Substituting a minibinder against a winged helix-turn-helix regulator

The most distinctive feature of this site is a pair of neighbouring phenylalanines, exposed on a helix of the target where the binder can cover them. The target is a winged helix-turn-helix transcriptional regulator from a Gemmatimonadales bacterium, a member of a family best known for binding DNA. The binder is a 64-residue minibinder: one strand, then three helices joined by loops.

Target sequence: MRRRFDPSYVTVAAHVLGVLSHETRLKLVLALTQGPASVSELCEYLGLPQSNVSHHLGILRGASLVADTRDGHFVFYHLDLSAWRLLGDGFFDQLLGGEDEVVLQNVLIRRTRPPAARRSTARAGGRR

Starting binder sequence: PPFEIEIKPPGITAAEIVQDIKDEYLRRVREALDDGDDEALERLTQPGPFVFDLIYAILEAQQQ

Predicted complex (target, then binder):
């Protein structure tokens, strides 16, 4: 059985990561993971001027990472799943494969302990 | 969370963390191509539903 490499996936993934390599744009995406929001709500949440937020939302929309939806006369921004689905489930599992950690230039990424390997049994089922 | 990010030098921004991750992703794709490692290529290019593990790990690292 022949395996196929899809170069369009790599191009999209690299583009998405590149667009996210900006602090304001990453913060906007992180805010929208909590649900749709208006520009004024995003400005309040991030403590940023509307011109700045609108500029970066435009860039995110152009990259298909966010979209706006009109509900009556209200406009809300939300994550656009079309580009996001291309990063795959469990991006770090896809990146590391069988490795437990990777040392990068500015960060170290590591797997956390599995739940069965935890030292404290008092944490089982406990929620606050 | 299944992964954690440890920031090495002080003052590293979330954008720099994402850039490091992008560089490593592309490095691993290029290495898999050079080595003919079809298993790694399939793993690295597997599309799926939107995933928040990257985003949440970066958020937690920023709160260290």
């Amino acid at each position: 059985m022949r395996r196929r490499f899809d170069p369009s996936y790599v191009t999209v993934a690299a583009h998405v990561l590149g667009v996210l390599s900006h602090e304001t744009r990453l913060k906007l995406v992180l805010a929208l993971t909590q649900g749709p929001a208006s520009v004024s709500e995003l400005c309040e949440y991030l403590g940023l001027p509307q011109s700045n937020v609108s500029h970066h939302l435009g860039i995110l929309r152009g990259a298909s990472l966010v979209a706006d939806t009109r509900d009556g006369h209200f406009v809300f921004y939300h994550l656009d799943l079309s580009a996001w689905r291309l990063l795959g489930d469990g991006f770090f599992d896809q990146l590391l494969g069988g490795e437990d950690e990777v040392v990068l230039q500015n960060v170290l990424i590591r797997r956390t302990r599995p739940p069965a390997a935890r030292r404290s049994t008092a944490r089982a089922g406990g929620r606050r | 969370p299944p992964f954690e990010i440890e920031i090495k030098p002080p003052g590293i921004t979330a954008a720099e963390i994402v850039q490091d991750i992008k560089d490593e992703y592309l490095r691993r794709v290029r290495e898999a191509l050079d080595d003919g490692d079809d298993e790694a290529l399939e793993r690295l290019t597997q599309p799926g539903p939107f995933v928040f593990d990257l985003i949440y790990a970066i958020l937690e690292a920023q709160q260290q």

The phenylalanines are the target's F91 and F92. In the starting model, the binder's F3, I21, Y25, L54 and A57 all touch one or both. Beside them, the binder's strand (F3 to E6) pairs with the target strand running from V107 to R111, and D20 and K8 reach the loop at L104 to N106. At the far end, T45 meets the target's F5 and Y9. Each mutant below is built on the baseline, meaning the best design so far, and replaces it only if predicted to bind better. Every structure and every outcome here is a computer estimate, drawn from predicted interfaces; nothing has been measured.

1. The first mutant carries two substitutions, R43H in helix 2 and F50E in the loop before helix 3. R43 hydrogen-bonds through its side chain to the backbone of the target's Q94 and L95, while F50 lies against L79, L81 and W84. The mutant comes out behind in the prediction, and the baseline stays. The model no longer settles on one placement, so new contacts can't be read. Putting a charged glutamate where an aromatic ring met greasy residues is a plausible cost, but the two changes aren't separated.

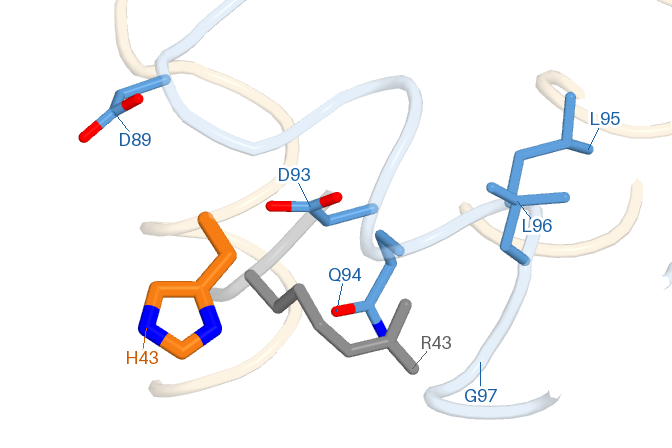
Close-up of R43H, with the old side chain gray, the new one orange and target residues, including Q94, L95 and G97, in blue. Throughout, dashed lines are the polar contacts of just the one model drawn; the discussion ignores those that don't recur across predictions.

2. Next comes E4V alone, in the binder's strand. E4 pairs backbone to backbone with the target's R110, forms a salt bridge with it and also touches T112. The mutant outperforms the baseline in silico and becomes the new baseline. V4 keeps the backbone pairing and still touches R110 and T112; only the salt bridge goes. Since the binder's E6 also bridges R110, a second acid may be dispensable here, and valine, a residue at home in strands, may suit the position better.

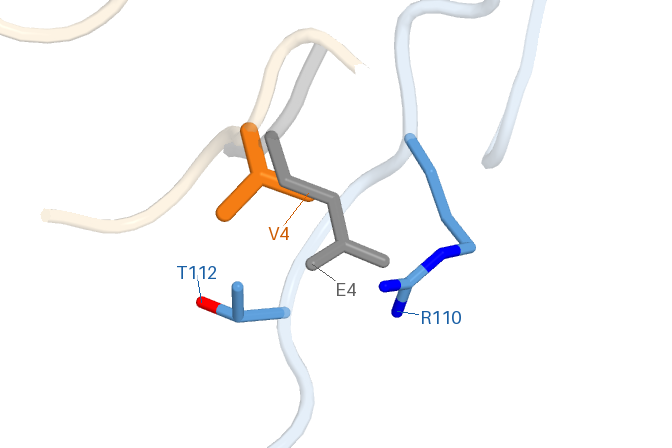
Close-up of E4V beside the target's R110 and T112.

3. I55L and L59F both sit in helix 3, on the face turned toward the target's hydrophobic core residues. I55 touches W84, and L59 touches L30. Predicted binding stays about the same, so the baseline is kept. L55 reaches more of the target, namely V29, L30, T33 and W84, but F59 loses its steady contact, and Y25 lets go of V10. Gains and losses may simply offset each other.

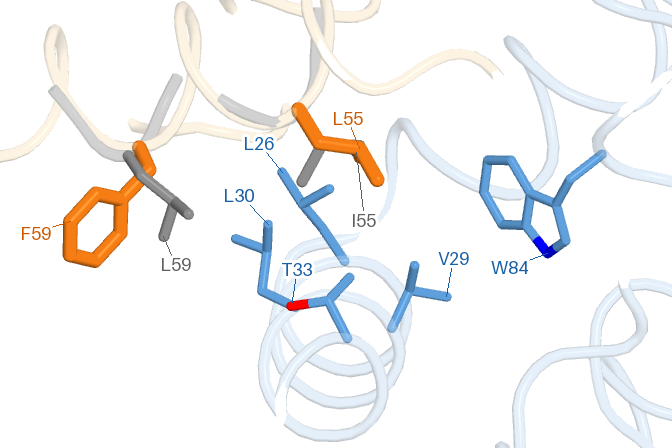
Close-up of I55L and L59F near the target's V29, L30, T33 and W84.

4. This mutant combines L44R, in helix 2, with Q46M, in the loop that follows. Both original residues use their backbone, not their side chains, to hydrogen-bond with the target's Q94. The modelled interaction gets much weaker, and the baseline stands. No dependable placement emerges, so the contacts can't say why. Arginine does put a charge where a greasy leucine was, which may disturb the binder itself, though Q46M can't be cleared.

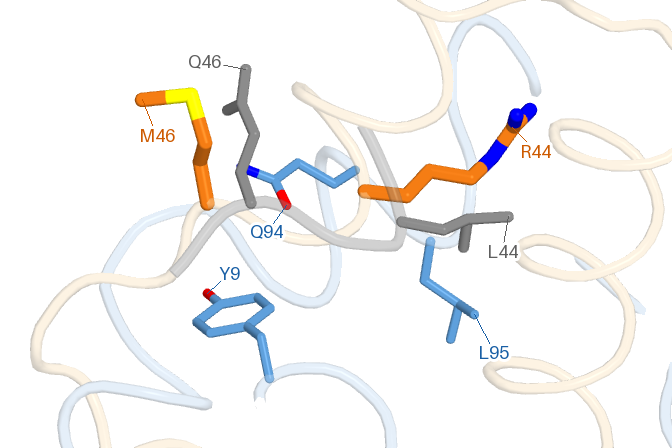
Close-up of L44R and Q46M near the target's Y9, Q94 and L95.

5. Three helix 3 substitutions arrive together: F52L, I58A and L59K. F52 makes only light contact with the target's L79, I58 rests on L26, and L59 rests on L30. The trio is predicted to weaken binding, and the baseline is unchanged. L52 lightly meets T33 and L79, K59 still reaches L30, but A58 touches nothing steadily. Elsewhere, I5 leaves F92 and D53 loses its hydrogen bond to the backbone of F91. Alanine may be too short to reach L26, but the loss can't be pinned on it alone.

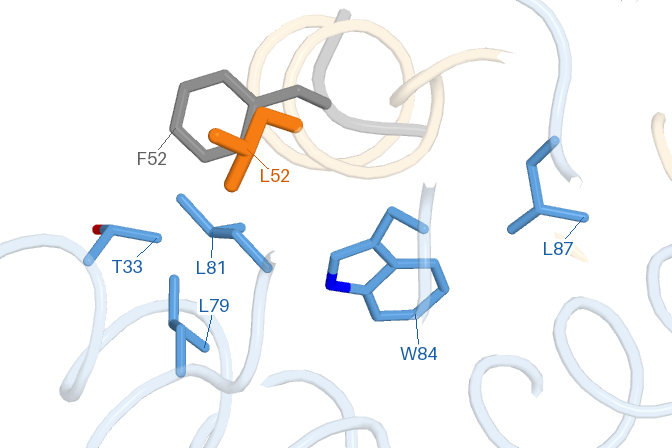
Close-up of F52L near the target's T33, L79, L81, W84 and L87.

6. P9K, F50L and I55V change two loop positions and one in helix 3. P9 touches the target's N106, F50 lightly grazes W84, L87, G90 and F91, and I55 meets W84. Here the prediction favors the mutant, which is the new baseline. K9 has no steady contact, L50 settles against L81, and V55 now meets L26 and V29 as well as W84. K8 and D20 both gain contact with Q105. The broader reach of V55 may help, but nothing isolates it from the other two.

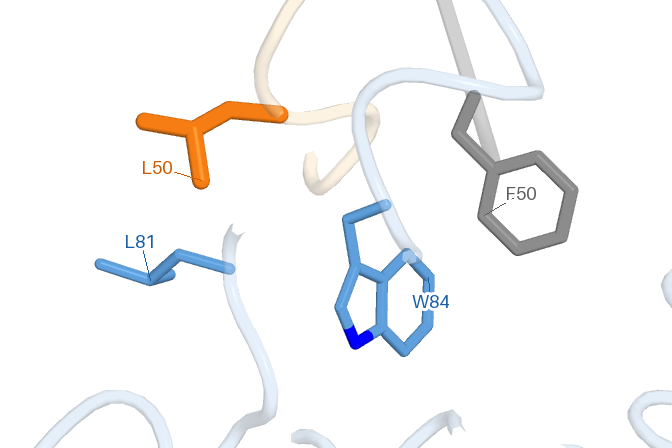
Close-up of F50L near the target's L81 and W84, with the old binder laid onto the new pose.

7. A14K stands alone, at the start of helix 1, where A14 touches the target's E23. The mutant underperforms the baseline by a wide margin in silico and is dropped. One might expect lysine to welcome a nearby glutamate, yet K14 makes no steady contact, and the whole binder shifts: V4 leaves R110, and V18 leaves L17 and S21. The likeliest reading is size, with a long side chain crowding a spot that accepts a small one.

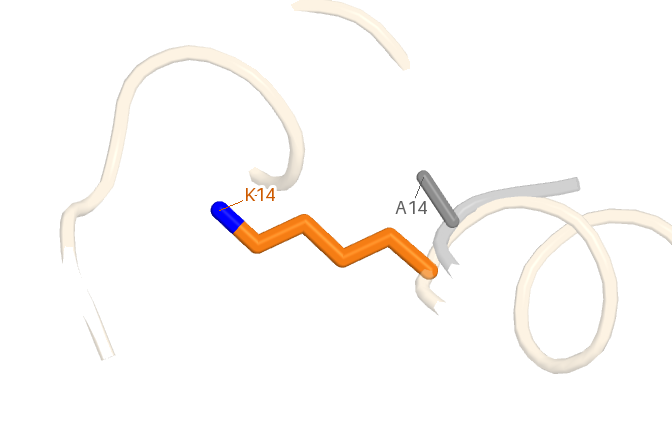
Close-up of A14K, with the old binder laid onto the new pose; no target residue is close enough to be drawn.

8. D20T is another single substitution, in helix 1 facing the loop at L104 to N106. D20's side chain hydrogen-bonds to the backbone of the target's Q105, N106 and V107, and to the N106 side chain. Predicted binding weakens, so the baseline remains. T20 keeps only its contact with L104, and all those hydrogen bonds vanish. Threonine is polar but lacks the charged carboxylate, which probably matters here.

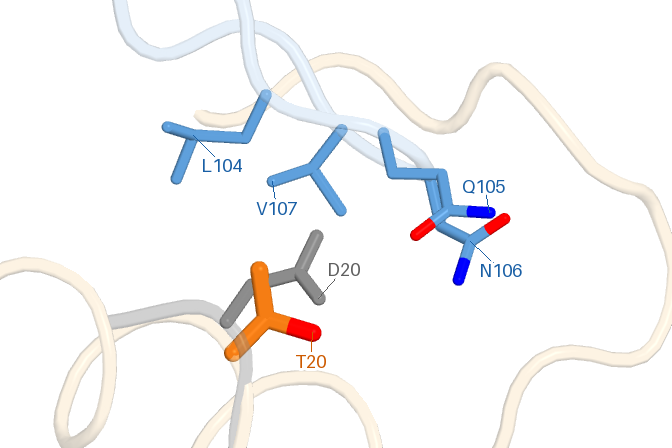
Close-up of D20T near the target's L104, Q105, N106 and V107.

9. T45I in helix 2 joins L54S and A57R in helix 3. T45 touches the target's F5 and Y9, L54 covers both F91 and F92, and A57 touches F92. This mutant falls far behind in the prediction, leaving the baseline in place. I45 holds on to F5 and Y9, whereas S54 and R57 have no steady contact. Losing greasy cover over the phenylalanine pair is a likely part of the cost, though the three changes remain tangled.

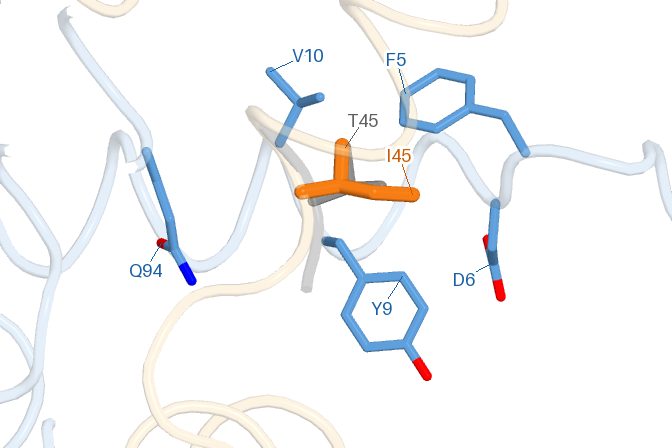
Close-up of T45I near the target's F5, Y9, V10 and Q94.

10. E24S in helix 1 is paired with D38E in helix 2. E24 touches the target's L104, and D38 only grazes R4. The computed result is about even, and the baseline carries on. S24 still touches L104, while E38 has no steady contact. R28 trades its salt bridge with E99 for a hydrogen bond to the backbone of Q94. Glutamate's charge seems to do little at position 24, as far as a paired test can show.

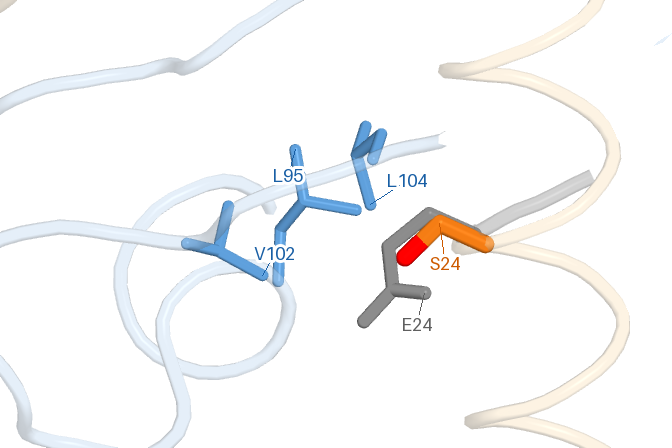
Close-up of E24S near the target's L95, V102 and L104.

11. D38E returns, now with T45W, also in helix 2. As before, D38 grazes the target's R4 and T45 touches F5 and Y9. The modelled interaction becomes far weaker, and the baseline holds. W45 touches F5, Y9 and also V10, so extra contact brings no benefit. Because D38E also appeared in the even result just before, tryptophan is the likelier culprit, perhaps because it is too bulky. That remains an inference.

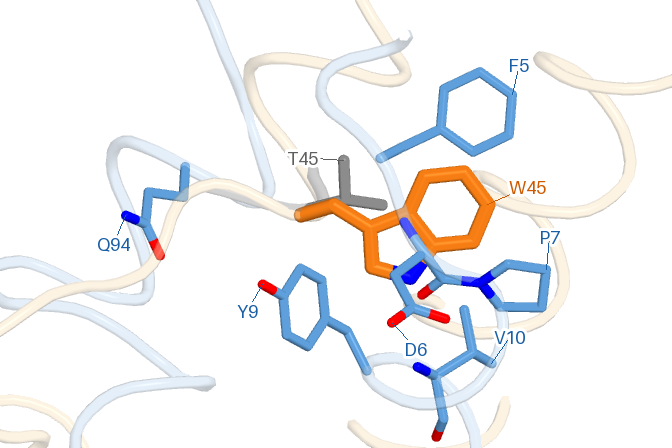
Close-up of T45W near the target's F5, Y9, V10 and Q94.

12. K22L and Y25H fall in helix 1, F52I in helix 3. K22 touches the target's A14 and L17, Y25 touches V10, A13 and L95, and F52 meets T33 and L79. Binding is predicted to weaken greatly; the baseline stays. The binder's placement is no longer reliable, so no contact can be compared. Two aromatic rings that faced mostly greasy residues are gone, which may contribute, but the blame can't be divided.

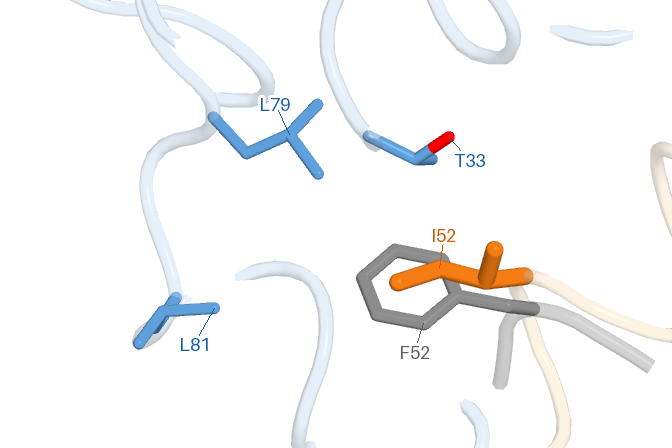
Close-up of F52I near the target's T33, L79 and L81.

13. I12L, in the loop before helix 1, is combined with I58V in helix 3. I12 touches the target's N106, and I58 touches L26. The mutant comes out ahead in the prediction and becomes the baseline. Both new residues keep the same partners. Y25 gains L17 and D20 gives up its contact with Q105, but these small shifts don't explain the improvement.

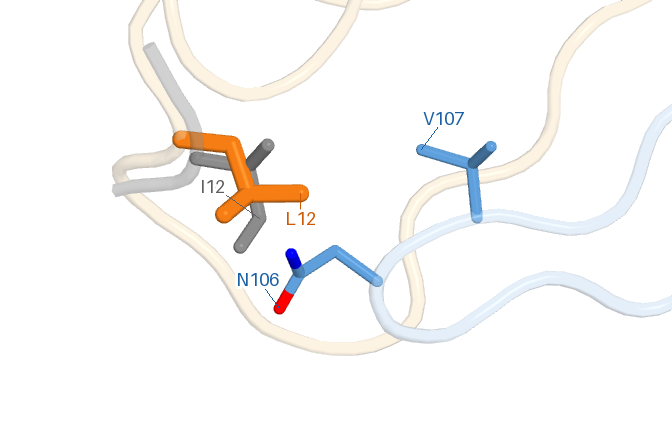
Close-up of I12L near the target's N106 and V107.

14. G48Q lies in the loop before helix 3, with V51F and V58L in the helix itself. G48 pairs backbone to backbone with the target's R85, V51 touches L20 and L87, and V58 touches L26. In silico, the mutant underperforms, and the baseline is retained. Q48 loses the pairing and touches Q94 instead; F51 spreads over V16, L20, W84 and F91; L58 keeps L26. Larger side chains may crowd this region, but the contacts don't say which one matters.

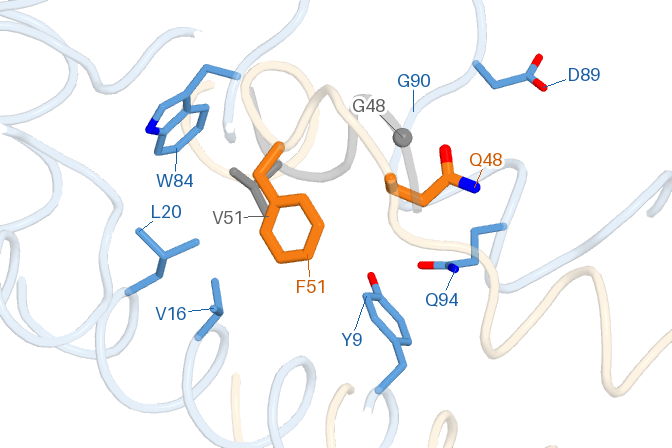
Close-up of V51F and G48Q near the target's V16, L20, W84 and Q94.

15. G36D, P49L and L50Q are all loop substitutions. G36 has no steady contact, P49 touches the target's G88, and L50 touches L86 while pairing backbone to backbone with F91. The mutant is predicted to strengthen binding and is the new baseline. D36 still touches nothing, L49 reaches A13, V16 and F91, and Q50 keeps the F91 pairing while its side chain hydrogen-bonds to the backbone of G90. Greasy contact at 49 and polar contact at 50 both look reasonable, but their shares are unknown.

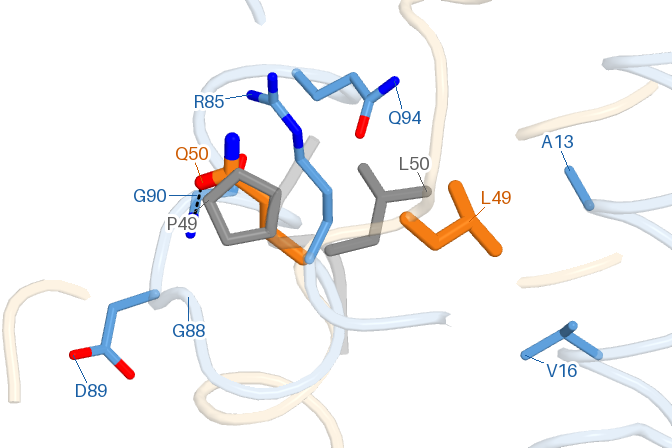
Close-up of L50Q and P49L near the target's A13, V16, G88 and G90.

16. D20Y, in helix 1, comes with D53K, in helix 3. Both aspartates use their side chains to hydrogen-bond to target backbone: D20 at Q105, N106 and V107, D53 at F91 and F92. The prediction puts this mutant far behind, and the baseline is untouched. No trustworthy placement remains. Both negative charges are lost, a plausible cause that agrees with D20T, although D53K is never tested alone.

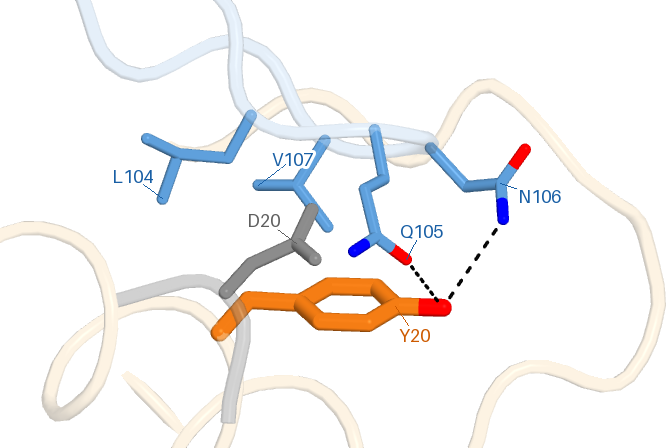
Close-up of D20Y near the target's L104, Q105, N106 and V107.

17. F3L in the strand accompanies A15E in helix 1. F3 lies over the target's F92, D93, L96 and R111, and A15 lightly meets S21. Predicted binding is much weaker, so the baseline does not change. L3 keeps F92 and R111 but loses D93 and L96. E15 touches S21 more firmly, while the backbone hydrogen bonds from P1 to T112 and from L44 to Q94 disappear. Leucine covers less than phenylalanine, a likely but unisolated cause.

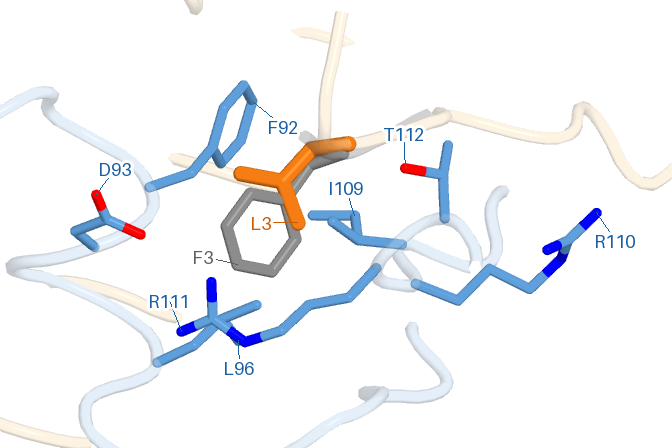
Close-up of F3L near the target's F92, D93, L96 and R111.

The best design overall is therefore the mutant from paragraph 15, predicted to bind far better than the starting design. It differs from the start by E4V, P9K, I12L, G36D, P49L, F50Q, I55V and I58V.

Final binder sequence: PPFVIEIKKPGLTAAEIVQDIKDEYLRRVREALDDDDDEALERLTQPGLQVFDLVYAVLEAQQQ

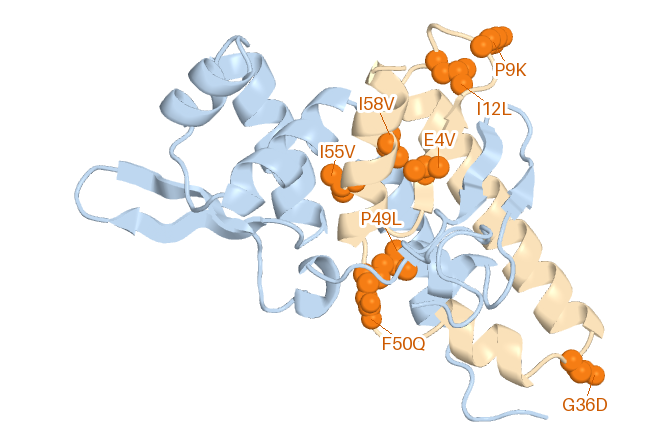
The whole final complex, target pale blue and binder pale orange, with side chains that differ from the start as orange spheres.

What this target wants, as far as the predictions go, is a binder that covers F91 and F92 with greasy side chains while holding the nearby strand and loop by hydrogen bonds. In the binder's strand, they favor valine over glutamate at 4, the clearest single gain, with E6 left to bridge R110. An aromatic at 3 looks valuable, though its only replacement came with another change. At 20 they favor aspartate: threonine alone weakens binding, and tyrosine appears in a much weaker pair. D53 seems to play a similar role toward the F91 and F92 backbone, with less certainty.

Position 14 should stay small, since lysine alone is costly even beside E23. Position 45 probably should too: tryptophan and isoleucine both appear in much weaker mutants, each in company. Along helix 3, leucine at 54, alanine at 57 and phenylalanine at 52 are the safer choices, and valine at 55 and 58 belongs to the best design, though always tested in combination. Position 50 accepts leucine or glutamine in improved mutants, while glutamate sits in a weaker one.

The things to avoid are charge or polarity over the phenylalanine pair, bulk where the fit is close, and the loss of an aspartate that holds target backbone. More contact alone is no guide, as tryptophan at 45 suggests.